# Designing a minibinder for a KH type-2 domain-containing protein

The target is a KH type-2 domain-containing protein from Rhabditomorpha.

Target sequence: MQKYSKKVLIRAEKSAQQLTIDSIRAAVLDTTPSDVAYSVQIRISEWEEQGEVLQIVGEIRCQKPRDGTLIIGKGGKRISEIGRRVNEHLHSLFQRQLYARLIVTCNGKLITQKK

Starting binder: SEDAERILYAYLFLAYQFLRRLRRGRPLSERGMRTLARIFAHAIEEMEKLGASRRFLREARRNYRKMKRAKDPSARRRYAFNLFEVIVEYLDSQ

All structures and binding effects described here are computed predictions, not laboratory measurements.

## The binder's first and second helices

What happens if binder helix 1 takes on two charges, L12→K and F18→E? Predicted affinity is far lower than for the reference, the best design so far, which is still the starting binder. L12 lay against target A12 and F18 against target R96, but this candidate cannot be placed reliably. Burying charge may be costly at either site.

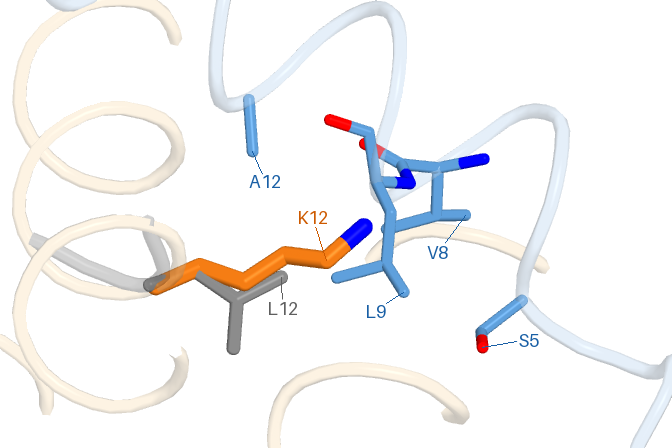
L12→K overlaid on the earlier pose near target S5, V8, L9 and A12, with the old side chain gray, the new orange and target residues blue. In every panel, a dashed line is a polar contact in that particular model; the text goes by what most predictions agree on, which may be fewer bonds.

How do two aromatic rings fare, L12→F and, in helix 2, R31→F? The modelled interaction gets much weaker. F12 reaches beyond target A12 to V8 and L9, while F31 still touches target Q97 but loses arginine's hydrogen bond there and its contact with target E52. Crowding at 12 or lost polar contact at 31 could be responsible.

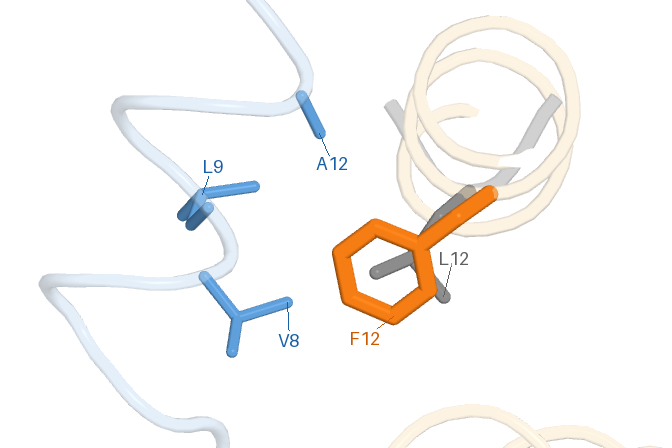
L12→F beside target V8, L9 and A12.

What about the hydrophobic pair E5→V and H42→F? It is expected to hurt. In helix 1, valine cannot keep glutamate's salt bridge to target R11. In helix 2, phenylalanine rests against target Q95 without histidine's hydrogen bond. Either loss may matter.

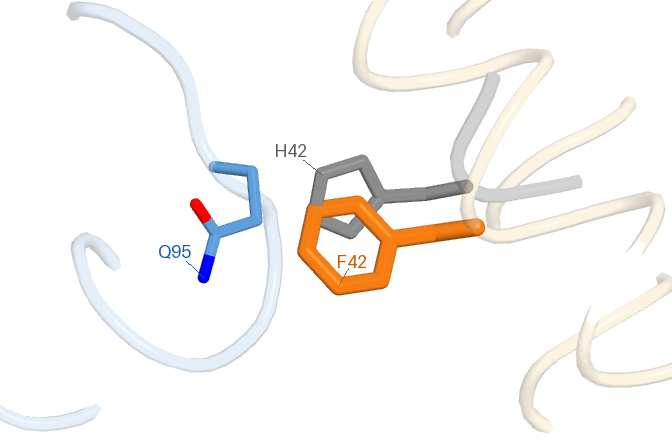
H42→F beside target Q95.

And if the mutations stay polar, with R6→Q and H42→R? Predicted affinity is higher, and this candidate becomes the reference. Binder position 6 trades a salt bridge with target D22 for packing against target S15 and L19, which the shorter glutamine may fit more comfortably. R42 still touches target Q95 without the hydrogen bond, so that bond appears dispensable.

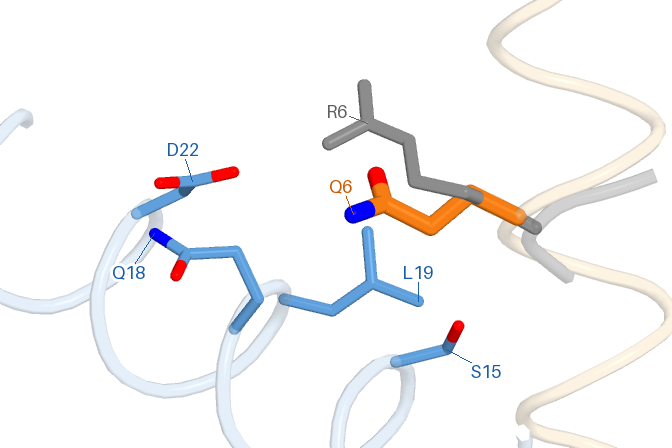
R6→Q among target S15, Q18, L19 and D22.

How does helix 1 respond to A10→V with F18→M? This candidate is a poorer predicted binder. Valine keeps alanine's contact with target A16 and also meets S15, L19 and F94, but binder Q6 loses target S15 and L19, perhaps displaced. Methionine only grazes target E49 and R96, where the flat ring had packed against that arginine.

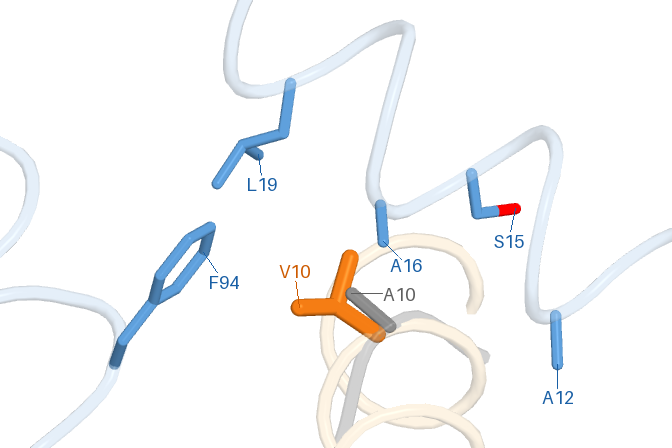
A10→V among target A12, S15, A16, L19 and F94.

What comes of two conservative mutations, I7→L and T35→S? They are predicted to be beneficial, and both enter the reference. Position 7 in helix 1 still only brushes target L19 and L93, and position 35 in helix 2 still meets target R96, so their own contacts explain little. Elsewhere, binder L28 and S29 gain contacts with target E52, and binder F84 with target M1, suggesting a subtle resettling.

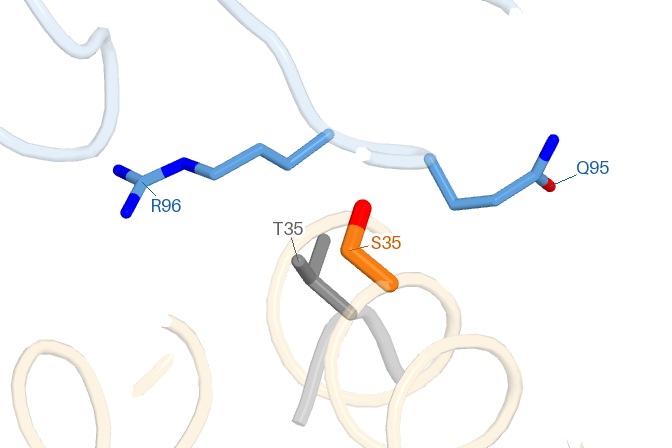
T35→S beside target Q95 and R96.

Suppose helix 1 regains its arginine through Q6→R, together with F13→K? Predicted affinity is far lower. The pose shifts and neither new side chain holds a lasting contact. Q6 had met target S15 and L19, while F13 had covered target A12, E13, A16 and W47, a patch that probably suits a ring better than a charge.

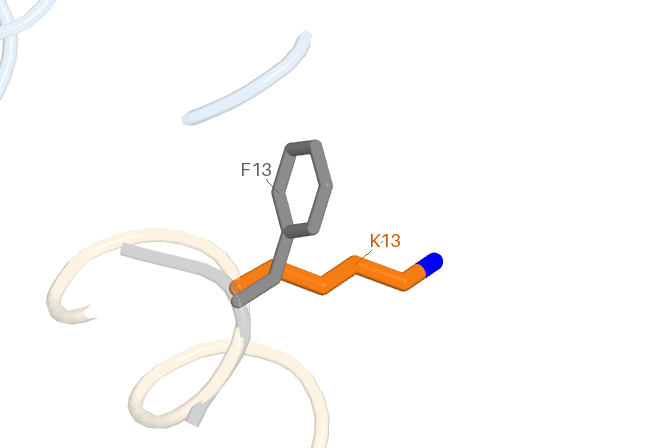
F13→K, with the old binder overlaid on the new pose and no target residue near enough to draw.

## Around the target's N-terminus and E52 loop

Does negative charge on binder helix 4, from A75→D and F81→E, make a difference? The pair is predicted to be neutral and is not kept. Position 75 has no stable target contact either way. Position 81 exchanges packing against target M1 for a hydrogen bond to target Y4, a possibly even trade.

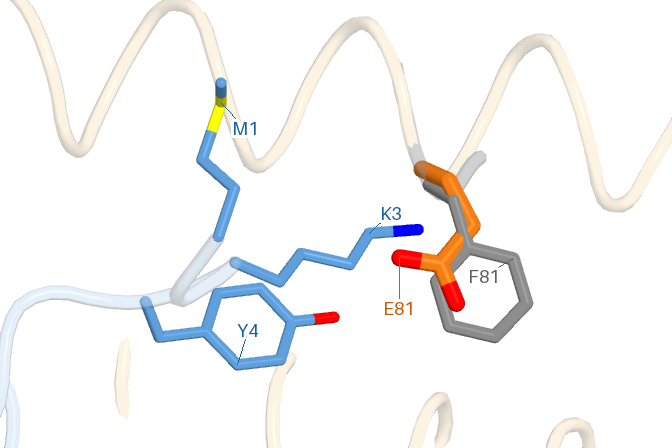
F81→E near target M1, K3 and Y4.

What follows from L12→A and R21→M in helix 1? Predicted affinity is about the same, and the reference stands. Position 12 loses its contact with target A12, while M21 lies against target E49 where arginine only skimmed G51 and E52. Unless methionine compensates, leucine's bulk seems unnecessary.

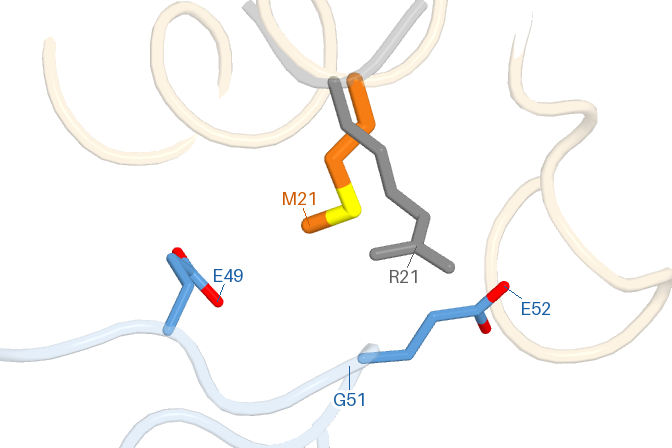
R21→M near target E49, G51 and E52.

Where do G32→E in helix 2 and D92→N in helix 4 lead? The modelled interaction is essentially unchanged, and neither is retained. Glycine's backbone hydrogen bond to target E52 gives way to a contact between like charges, perhaps tolerated because a loop can adjust. Position 92 remains marginal to target S5 and V8.

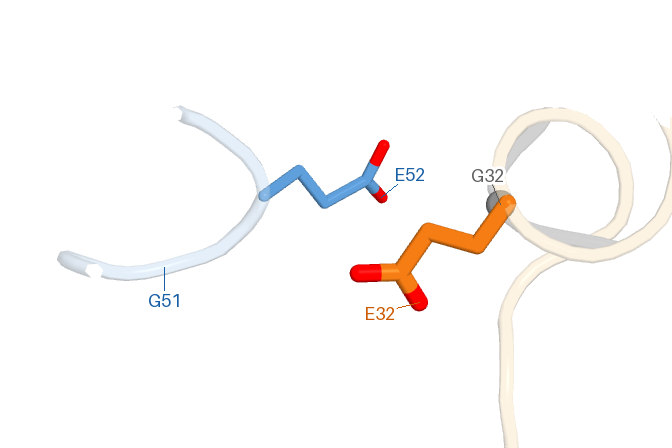
G32→E beside target G51 and E52.

What of Y16→T in helix 1, with L28→H in the following loop? Together they are predicted to be deleterious. Threonine loses tyrosine's contacts with target M1 and L9, probably for lack of reach, and histidine scarcely meets target E52, where leucine had packed. Binder Q17 also loses its hydrogen bond to target E49.

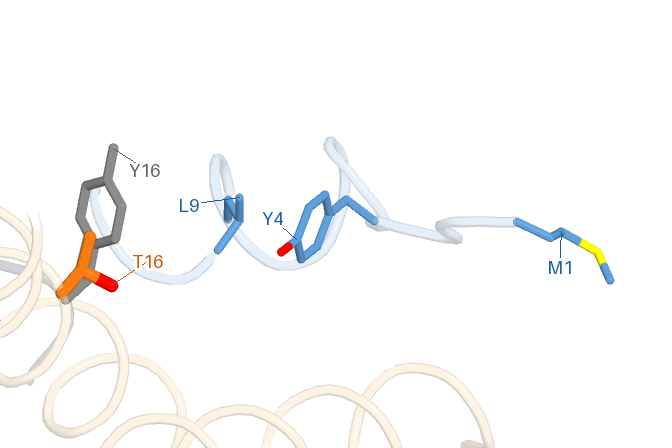
Y16→T near target M1, Y4 and L9.

## Helix 1 and its flanking contacts

How do L7→F and L28→I, both still hydrophobic, compare with the reference? Predicted affinity is similar, so neither is adopted. The larger F7 settles against target L19 and L93, which leucine hardly reached, but I28 loosens the loop's contact with target E52. Gain and loss may cancel.

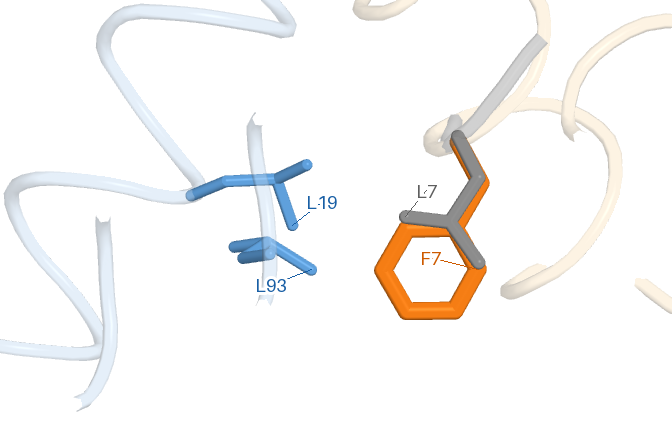
L7→F beside target L19 and L93.

What if two helix 1 leucines change, L14→V and L19→M? The modelled interaction gets weaker. V14 keeps target F94 and adds R96, but M19 loses leucine's contact with target M1. Binder Y11 also loses its hydrogen bond to the backbone of target L93. Shape, as well as hydrophobicity, seems to count here.

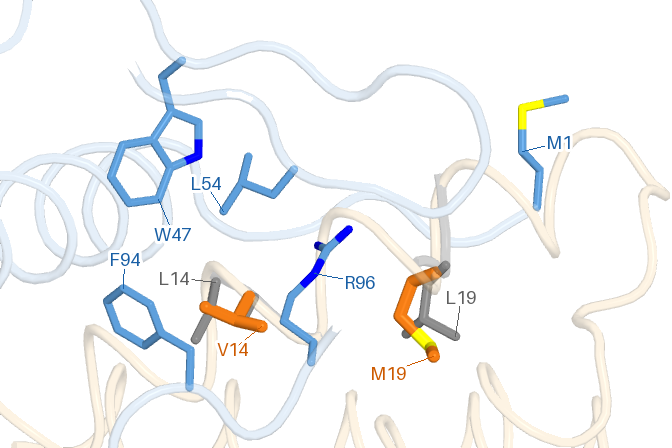
L14→V and L19→M with target M1, W47, L54, F94 and R96.

What does removing two charges do, through R23→Q in helix 1 and E85→Q in helix 4? It is expected to have little effect, and the reference stays. Position 23 swaps packing against target M1 for a hydrogen bond to target Q2. That may offset position 85, which loses its bond to the M1 backbone and only brushes target K3 and Y4.

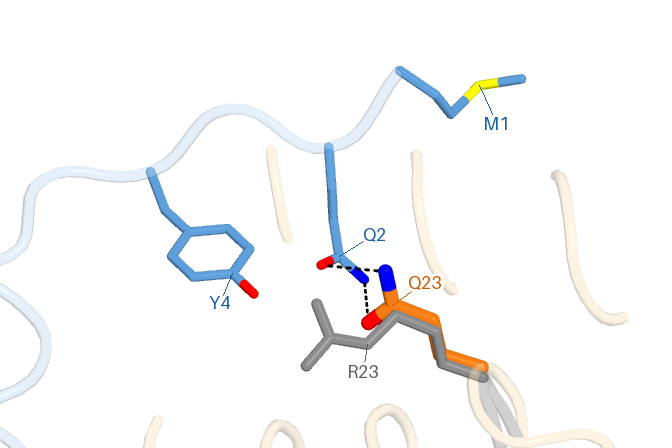
R23→Q near target M1, Q2 and Y4.

And F18→Y, paired with R38→Q in helix 2? This candidate is a comparable predicted binder and is not carried forward. Tyrosine preserves the ring against target R96. Q38 still touches target Q95 without arginine's hydrogen bonds, suggesting that those bonds contribute little.

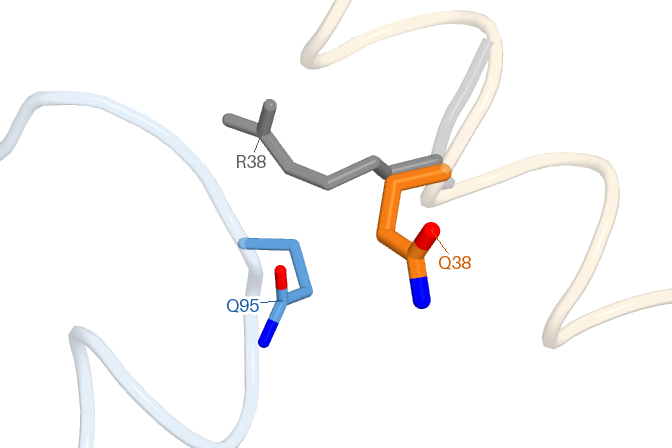
R38→Q beside target Q95.

What results when F13→Y accompanies F18→E? The pair is expected to hurt greatly. Y13 keeps phenylalanine's contacts and adds hydrogen bonds to target W47 and E49. E18, however, loses target R96, and binder R21 now sits near that like charge. Both candidates containing E18 fare very poorly, which casts suspicion on it, although it is never tested alone.

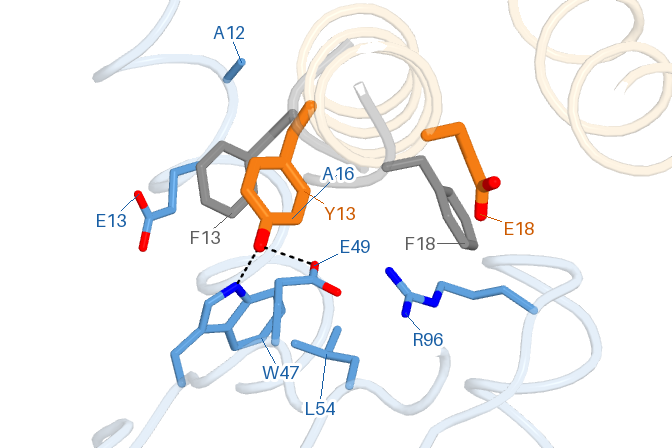
F13→Y and F18→E with target A12, E13, A16, W47, E49, L54 and R96.

How much changes with P27→S in the binder's loop and E85→A in helix 4? Predicted affinity holds about level, and neither is kept. Position 27 stays at the fringe of target E52. Alanine drops the hydrogen bond to the backbone of target M1, which again appears expendable.

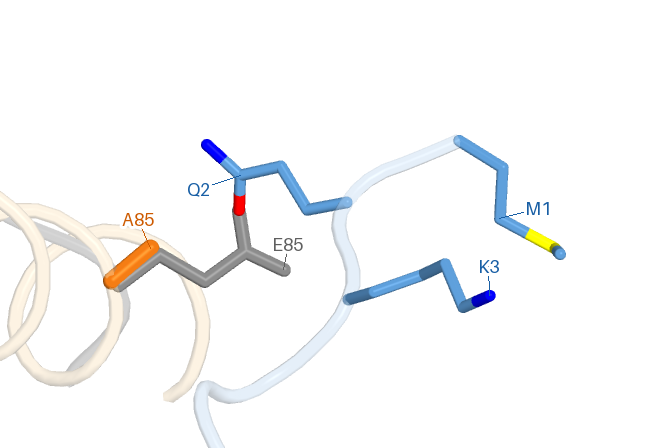
E85→A near target M1, Q2 and K3.

## The interface as a whole

The best design carries R6→Q, I7→L, T35→S and H42→R. Its interface is modelled with confidence, and its predicted affinity is far higher than that of the starting binder.

Final binder: SEDAEQLLYAYLFLAYQFLRRLRRGRPLSERGMRSLARIFARAIEEMEKLGASRRFLREARRNYRKMKRAKDPSARRRYAFNLFEVIVEYLDSQ

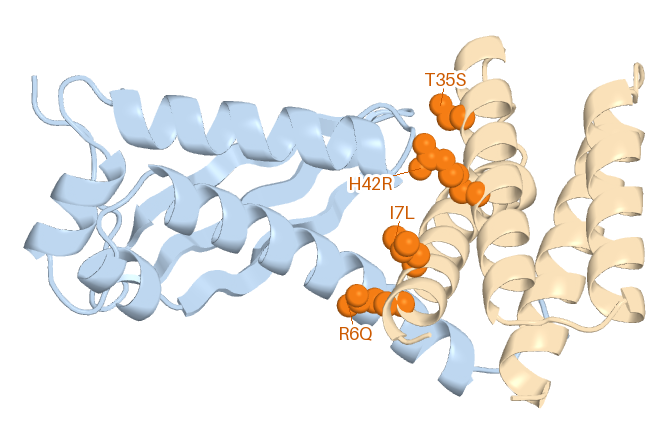
The final complex, with the target pale blue, the binder pale orange and side chains that differ from the start as orange spheres.

So what does this target want? Because mutations come in pairs, preferences at single positions are inferences. The predictions favor an interface carried by binder helix 1, with aromatic rings at 13 against target A12, E13, A16 and W47, at 16 against target M1 and L9, and at 18 against target R96. Around these, they favor a small residue at 10, a modest nonpolar one at 12, leucines at 14 and 19, and glutamate at 5 facing target R11. They also favor binder Q6 paired with R42, and L7 with S35.

The predictions argue against charge at binder positions 12, 13 and 18, and against bulky rings at 12 and 31 together. They are more tolerant at the tested helix 4 positions and at 38, and extra contacts alone do not ensure a better predicted binder.